# A nanobody against a Moorena acyltransferase

A protein surface made of loops and short stretches of strand offers a binder polar and nonpolar groups side by side. Covering the nonpolar ones releases water favorably, but each polar group buried needs a partner to replace the water it loses. That is the problem posed by this site on an acyltransferase from an unclassified Moorena, whose sequence here may represent a single domain.

Target: MRCTRCHIQTHPGSSITIGNGTRIHTRSEVKGDVAIGNSVCCAANVFISSGRHMYDYVPELTINEQDQKYLEDHGKNYSNPIVISDNCWLGINVVVTEGITIGSGCVIGANTVATKNIPPYSVAGGVPAKVLKKRLP

Starting nanobody: EVQLVESGGGLVQTGGSLRLSCTASGSISSFGYMGWYRQVPGTQYELVAGIFNNGNTDYEDSVKGRFTISRDNAKNTLYLQMNSLKPEDTGMYYCAGDKPGTLDMSWGQGTQVTVSS

Co-folded model of the target and the binder:
């Protein structure tokens, strides 16, 4: 794994694994519960986070109060694990949100926000991401 | 090195049903995604249906509402229930699994589905 001027951060009770030959370029961030496979290329400024703020947990409370309430009730901050499988290319400024799996061999276009699972050997792009075409496995 | 073996293919009339099974030689719980692919000789594979480890599914548009994918991790088996079959569904059906930490998908040998008019 190679990470140049990037930020990799776990929380209590979370883990990050990054496979062989994976490169994470400048200004990229990987936070929370994230598994990244082998031979993944994350371009610059990629954001991968398994967490989010609670906005719908106790709606009458402020965002920070909801986060605190969630922590008190569950013993840990909200996190929904992310999996990025082998041989993916994540373009510059890609965002990957909580709880999704990106299958092997995917190409994720620049400035994409991935909010749902992406099947293996897909080319995806947009906000929110859509599968634009399939690659052969 | 999990091996995948498909079964349940055969000849069926238009409008009929088949249930495909894919049995693994080991645990399938480590596959983040499993799917059924099909091919008519001389053409490219196409994804028919897939299922993620969290239960989320995807389907090719032409099979939505007719086919149902499911996985039983306890039995190490992937299923495809195929209803309202059409001649266009004819092809070799392959089970495949995508496991983090390997570069290639695992593939079965295929099972033939033939839908007659």
């Amino acid at each position: 794994m190679r990470c140049t001027r990037c930020h990799i951060q776990t929380h209590p009770g979370s883990s990050i694994t990054i496979g062989n030959g994976t490169r994470i370029h400048t200004r990229s961030e990987v936070k929370g519960d994230v598994a990244i496979g082998n031979s993944v290329c994350c371009a610059a400024n990629v954001f991968i986070s398994s967490g989010r703020h609670m906005y719908d947990y106790v709606p009458e409370l402020t965002i920070n109060e909801q986060d605190q309430k969630y922590l008190e009730d569950h013993g840990k901050n909200y996190s929904n694990p992310i999996v990025i499988s082998d041989n993916c290319w994540l373009g510059i400024n890609v965002v990957v949100t909580e709880g999704i799996t990106i299958g092997s061999g995917c190409v994720i276009g620049a400035n994409t926000v991935a909010t749902k699972n992406i099947p293996p050997y897909s080319v995806a792009g947009g906000v929110p991401a859509k599968v634009l075409k399939k690659r052969l496995p | 090195e999990v091996q995948l073996v498909e079964s349940g293919g055969g000849l069926v009339q238009t409008g009929g049903s088949l249930r495909l099974s894919c049995t693994a030689s080991g645990s399938i719980s480590s596959f983040g995604y499993m799917g059924w692919y099909r091919q008519v000789p001389g053409t490219q594979y196409e994804l028919v249906a897939g299922i993620f480890n969290n239960g989320n599914t995807d389907y090719e548009d032409s099979v939505k509402g007719r086919f149902t994918i499911s996985r039983d991790n306890a039995k190490n088996t992937l299923y495809l229930q195929m209803n309202s079959l059409k001649p266009e569904d004819t092809g070799m059906y392959y089970c495949a699994g995508d496991k983090p930490g390997t570069l290639d998908m695992s593939w079965g040998q295929g099972t033939q589905v033939t839908v007659s008019s």

All structures and binding effects described here are computed, and none is measured. Residues are numbered sequentially along each chain, not by an antibody scheme. Each round mutates the parent, the best design so far, and is judged against it.

## The CDR3 and CDR1 loops

Round 1 changes glycine 101 to glutamate in the binder's CDR3. The starting design has no reliable pose, so the glycine has no assignable contacts. The variant is less likely to bind, by the model, and is dropped. It also lacks a reliable pose, leaving no contacts to explain the result.

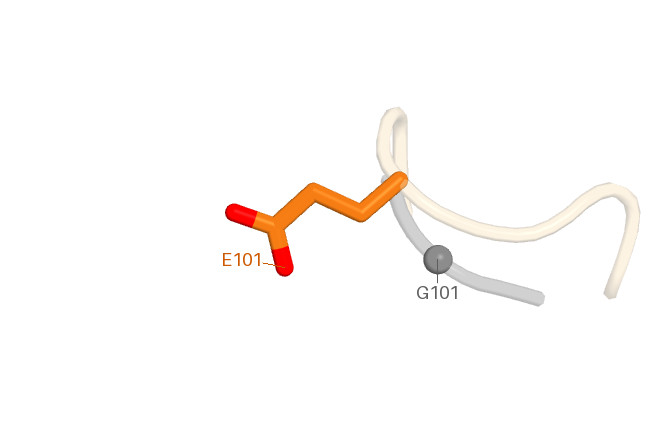
Glycine 101 to glutamate, with the old binder laid onto the new pose and no target residue close enough to draw; close-ups show old side chains gray, new ones orange and target residues blue. The close-ups each come from a single predicted structure, whose polar contacts are dashed; the text follows the consensus of the predictions, so the two can differ.

Round 2 changes glycine 32 to asparagine in CDR1 and aspartate 104 to serine in CDR3, again with no known contacts. Predicted affinity is far higher, and this becomes the parent. A defined pose emerges, in which Asn32 hydrogen-bonds to target Ser85 and the binder's Ser104 grazes target Tyr121. The new bond, the removed charge or both could be responsible.

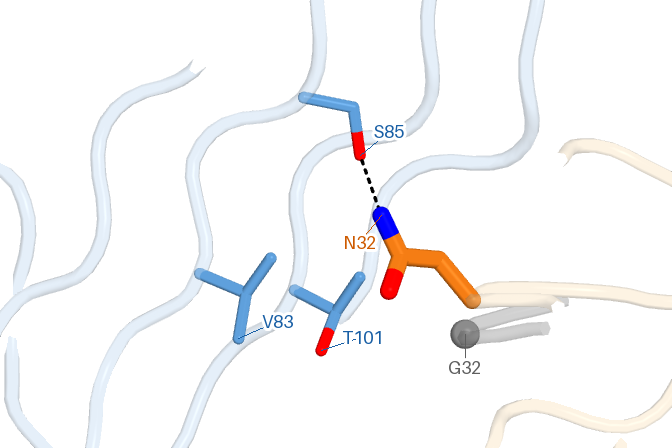
Glycine 32 to asparagine, with target Val83, Ser85 and Thr101.

## CDR2 and its neighbors

Round 3 changes asparagine 56 to aspartate, at a CDR2 position that hydrogen-bonds to target Asn117. The mutation is expected to enhance affinity and is kept. The same bond persists, perhaps strengthened because a carboxylate is a better acceptor than an amide.

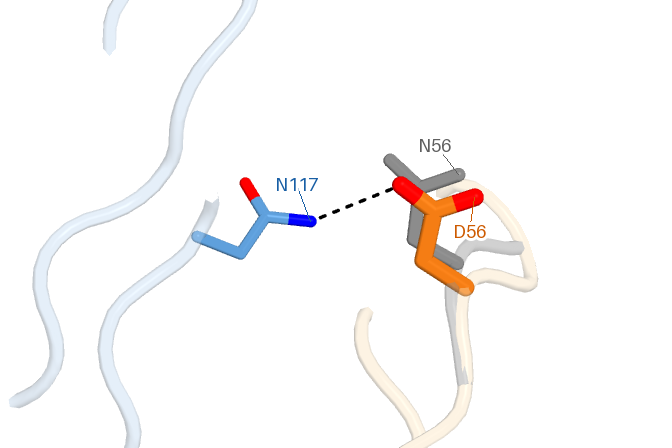
Asparagine 56 to aspartate, with target Asn117.

In round 4, asparagine 53 to glycine removes a CDR2 side chain with no persistent target contact. The variant scores above the parent and replaces it. Gly53 makes no steady contact either, but the binder's framework Leu47 now rests on target Pro119. Glycine's backbone freedom may let the loop settle differently.

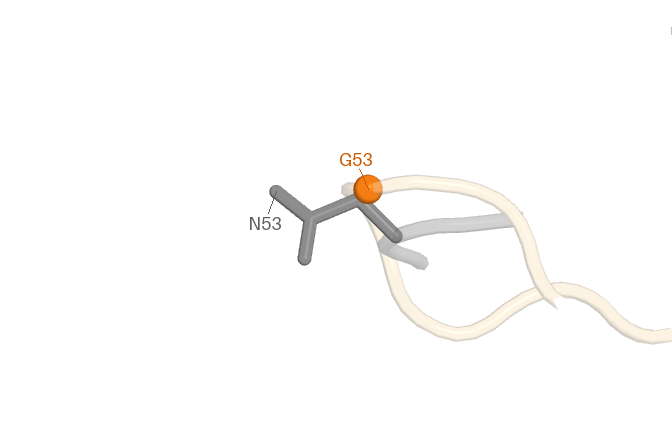
Asparagine 53 to glycine, with no target residue close enough to draw.

Round 5 combines phenylalanine 52 to leucine with proline 100 to serine. Phe52, in CDR2, lies against target Thr101, Asn117, Ile118 and Pro119, while Pro100, in CDR3, only brushes target Asp86. The pair is far less likely to bind, by the model, and is discarded. No dependable pose remains. Losing the broad aromatic contact is a plausible cause, though this round cannot separate the mutations.

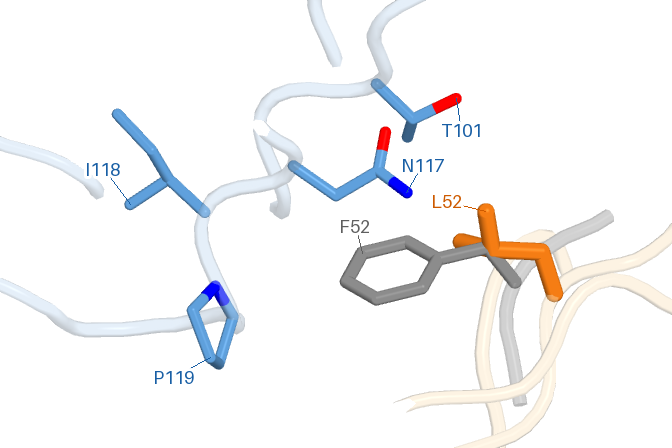
Phenylalanine 52 to leucine, with target Thr101, Asn117, Ile118 and Pro119.

## Around the target's two serines

Round 6 changes asparagine 32 to arginine, replacing the binder's hydrogen-bond partner for target Ser85. Predicted affinity is lower, so the parent stands. Arg32 leans on target Val83 without making that bond, probably being too long for it. The binder's Leu103 also trades its packing on target Asn38 and Asp86 for a backbone hydrogen bond to target Tyr121.

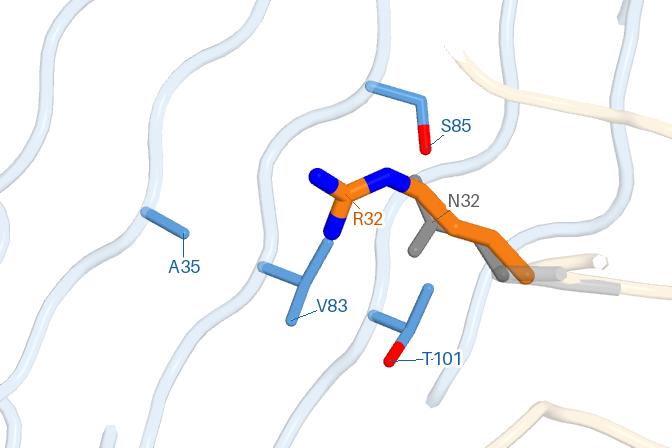
Asparagine 32 to arginine, with target Ala35, Val83, Ser85 and Thr101.

Round 7 changes aspartate 98 to histidine in CDR3. The aspartate hydrogen-bonds to both the backbone and side chain of target Ser104, and packs against that residue and target Pro120. This mutation is expected to reduce affinity and is not kept. His98 bonds to target Asp86 instead and still touches the serine, while the binder's Leu103 loses its packing on Asp86. One new hydrogen bond apparently does not repay the two a compact carboxylate makes.

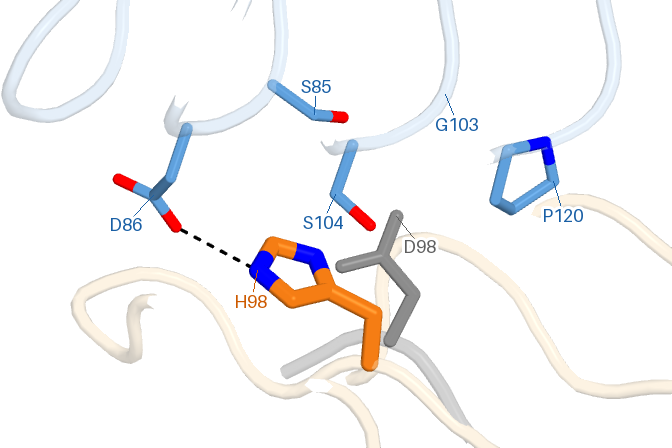
Aspartate 98 to histidine, with target Ser85, Asp86, Ser104 and Pro120.

## The patch from target Asn117 to Pro119

Round 8 tests phenylalanine 52 to leucine alone, replacing the ring that spans target Thr101 and residues 117 to 119. The variant scores far below the parent and is dropped. The pose again becomes uncertain, so this mutation suffices to account for round 5. Leucine is hydrophobic too, which suggests that size and shape matter here.

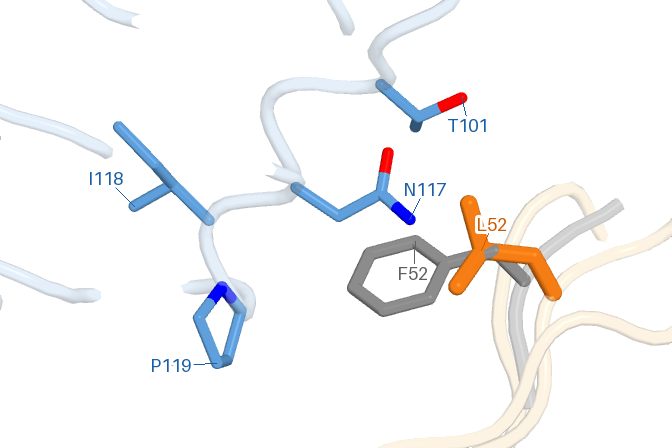
Phenylalanine 52 to leucine, with target Thr101, Asn117, Ile118 and Pro119.

Round 9 pairs phenylalanine 52 to aspartate, on that same patch, with aspartate 98 to asparagine, opposite target Ser104 and Pro120. Predicted affinity is far lower, and neither is retained. The model finds no settled pose. Burying a charge in place of the ring is probably costly, and an amide may serve the serine less well, but their shares are unknown.

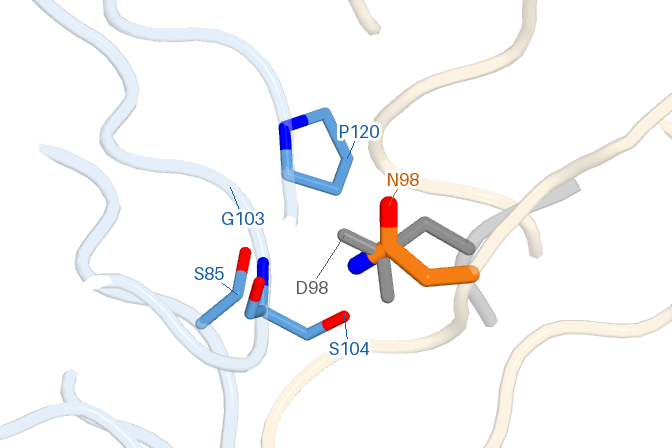
Aspartate 98 to asparagine, with the variant laid onto the parent's pose near target Ser85, Gly103, Ser104 and Pro120.

## CDR3 and the aromatic contacts

Round 10 changes the binder's glycine 101 to leucine and serine 104 to arginine. The glycine's backbone hydrogen-bonds to target Asp86, and the serine just reaches target Tyr121. Predicted affinity is about the same, and the parent stays. Leu101 keeps the bond, adds another from its backbone to target Asn38, and packs on target Gly37 and Asn38. Arg104 still only skims Tyr121. Why the extra contacts bring no gain is unclear.

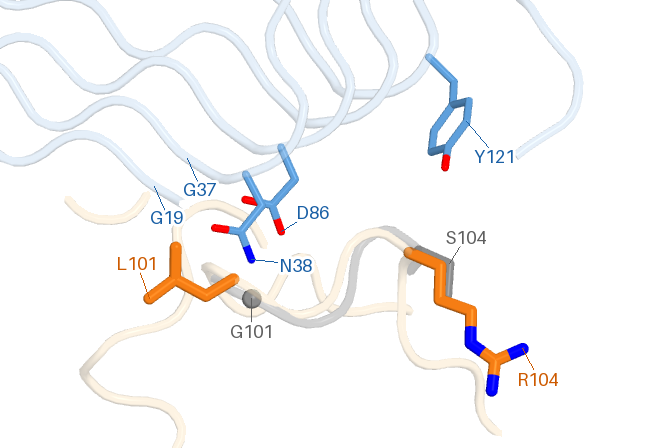
Glycine 101 to leucine and serine 104 to arginine, with target Gly37, Asn38, Asp86 and Tyr121.

Round 11 makes tyrosine 33 to tryptophan and glycine 101 to glutamine. Tyr33, in CDR1, covers target Pro119 and Pro120, and Gly101 bonds to target Asp86. The variant scores about level with the parent, which is retained. Trp33 touches only Pro120, while Gln101 keeps the backbone bond and adds packing on target Gly37 and Asn38. The binder's Tyr37 gains target Pro137, but its Asn32 lets go of target Ser85 and its Leu47 of Pro119. Gains and losses may cancel.

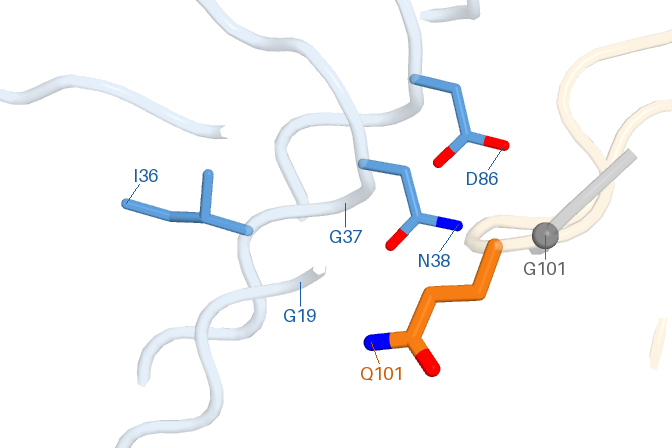
Glycine 101 to glutamine, with target Ile36, Gly37, Asn38 and Asp86.

Round 12 changes tyrosine 33 to aspartate and phenylalanine 52 to tyrosine, two rings that share target Pro119. By the model, the result is far less likely to bind, and it is set aside. No trustworthy pose survives. A carboxylate is a poor cover for prolines, and the added hydroxyl at 52 may lack room or a partner; either could be at fault.

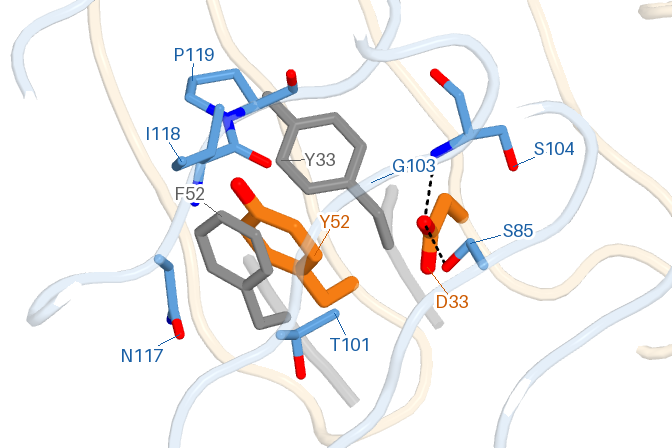
Phenylalanine 52 to tyrosine and tyrosine 33 to aspartate, with target Thr101, Asn117, Ile118 and Pro119.

Round 13 joins phenylalanine 52 to isoleucine with leucine 103 to phenylalanine. Phe52 has its usual patch, and Leu103 packs on target Asn38 and Asp86, with a backbone bond to the latter. Together they are expected to reduce affinity and are dropped. Ile52 reaches only target Thr101 and Asn117, and the binder's Asp56 loses its bond to Asn117. Phe103 lies on target Ser39, Asp86 and Asn87, its backbone bonding to target Tyr121. Either rearrangement may carry the cost.

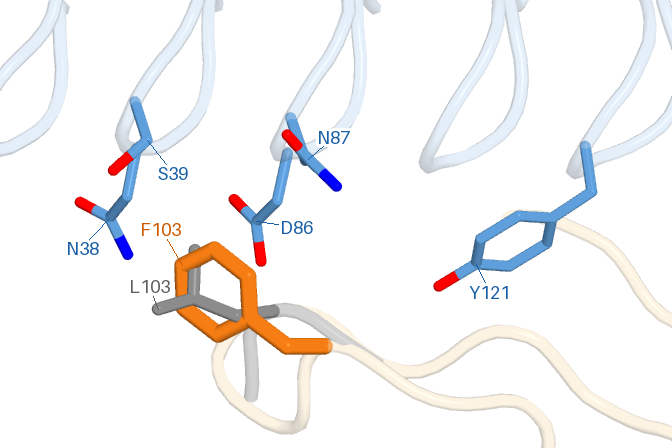
Leucine 103 to phenylalanine, with target Asn38, Ser39, Asp86, Asn87 and Tyr121.

In round 14, phenylalanine 52 to methionine puts a flexible chain on the patch the ring covers. The variant scores below the parent and is not kept. Like isoleucine, Met52 holds target Thr101 and Asn117 but misses Ile118 and Pro119. Spanning the whole patch seems to take a flat ring, though the contacts do not show why leucine fares worse than these two.

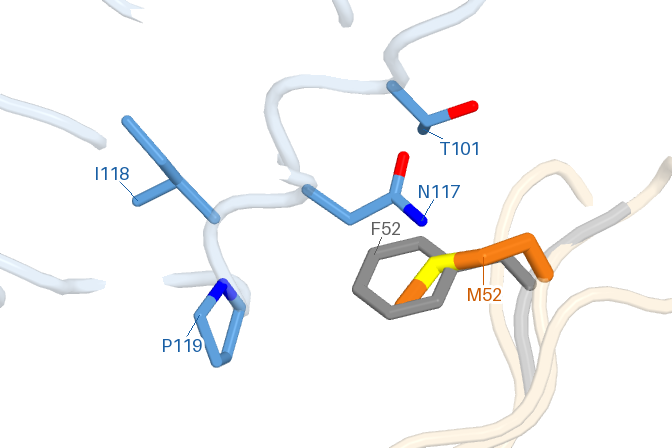
Phenylalanine 52 to methionine, with target Thr101, Asn117, Ile118 and Pro119.

Round 15 changes proline 100 to tyrosine, where the proline scarcely meets target Asp86. Predicted affinity is essentially unchanged, so the parent remains. Tyr100 spreads over target Ala35, Gly37, Val83 and Ser85, and the binder's Gly101 gains a backbone bond to target Asn38. As in round 11, the binder's Asn32 and Leu47 lose target Ser85 and Pro119, respectively, possibly offsetting the new contacts.

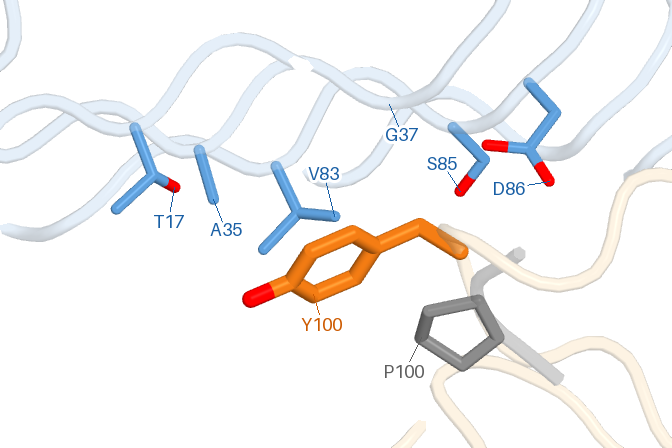
Proline 100 to tyrosine, with target Ala35, Gly37, Val83, Ser85 and Asp86.

## The target's proline pair and Ser85

Round 16 combines tyrosine 33 to phenylalanine with aspartate 58 to tyrosine. Tyr33 sits on target Pro119 and Pro120, while Asp58, in CDR2, makes only glancing contact with Pro119. The design is more likely to bind, by the model, and becomes the parent. Phe33 keeps both prolines, and Tyr58 now packs on Pro119. Aromatic faces stack well on proline rings, a likely reason, although neither mutation is tested alone.

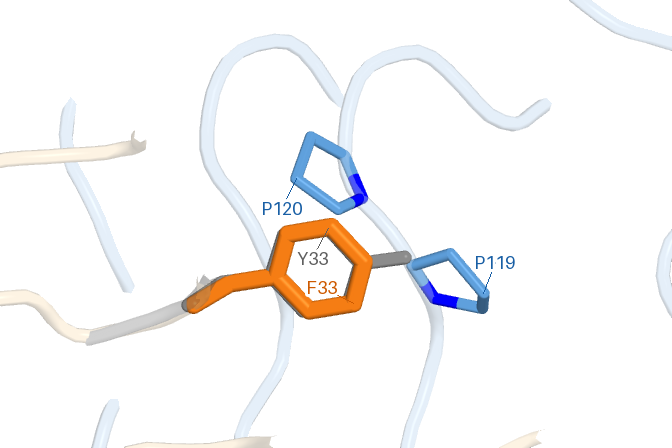
Tyrosine 33 to phenylalanine, with target Pro119 and Pro120.

Round 17 changes asparagine 32 to methionine. In this parent, the asparagine touches target Val83 as well as bonding to Ser85. Predicted affinity is lower, and the asparagine stays. Met32 lies against Ser85 without a hydrogen bond, which probably leaves the serine less well satisfied. The binder's Thr102 also loses its backbone bond to target Asp86, while its Leu103 gains one to target Tyr121.

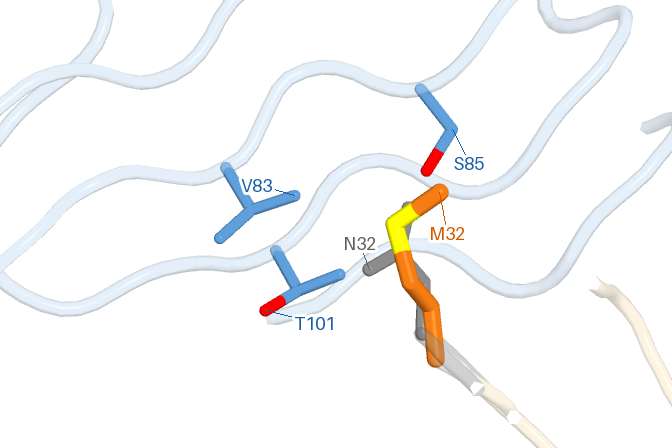
Asparagine 32 to methionine, with target Val83, Ser85 and Thr101.

Round 18 changes asparagine 32 to tyrosine, at the same contact with target Val83 and Ser85. The mutation is expected to reduce affinity and is dropped. Tyr32 retains only the Val83 contact. All three bulkier replacements miss the serine bond, suggesting that a short polar side chain fits best.

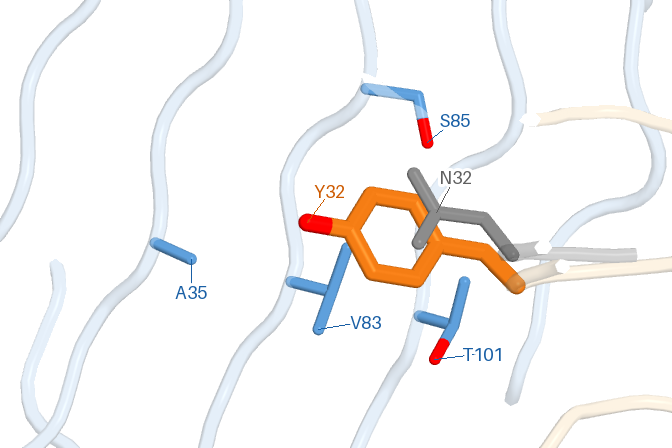
Asparagine 32 to tyrosine, with target Ala35, Val83, Ser85 and Thr101.

## What the site asks of a binder

The best design is that of round 16, carrying Asn32, Phe33, Gly53, Asp56, Tyr58 and Ser104. Its interface is confidently modelled, and its predicted affinity is far higher than at the start.

Final nanobody: EVQLVESGGGLVQTGGSLRLSCTASGSISSFNFMGWYRQVPGTQYELVAGIFGNGDTYYEDSVKGRFTISRDNAKNTLYLQMNSLKPEDTGMYYCAGDKPGTLSMSWGQGTQVTVSS

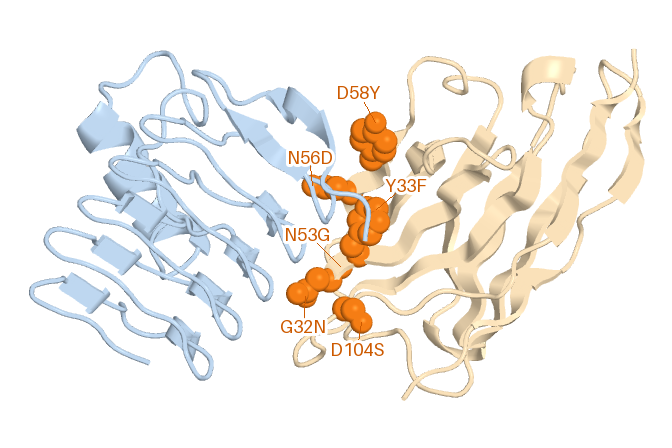
The final complex, with the target pale blue, the binder pale orange and side chains that differ from the start as orange spheres.

The predictions favor a nonpolar cover over target Pro119 and Pro120, built from the binder's Phe52, Phe33 and Tyr58, with Leu47 and Met105 alongside. Position 52 is the most demanding, since no variant lacking its phenylalanine matches the parent. Framework Gln44 and Trp107 extend the contact to target Leu136 and Pro137.

Around this cover, they favor short polar side chains on the binder: Asp98 for target Ser104, Asp56 for target Asn117, Asn32 for target Ser85, and Asn54 for the backbone of target Gly99. Glycine suits binder position 53, and the backbone at 101 and 102 engages target Asp86.

The predictions argue against aliphatic replacements at binder position 52, bulk at 32 and histidine at 98. Larger residues at 100 and 101 can add contacts, but in these variants they bring no predicted gain in affinity.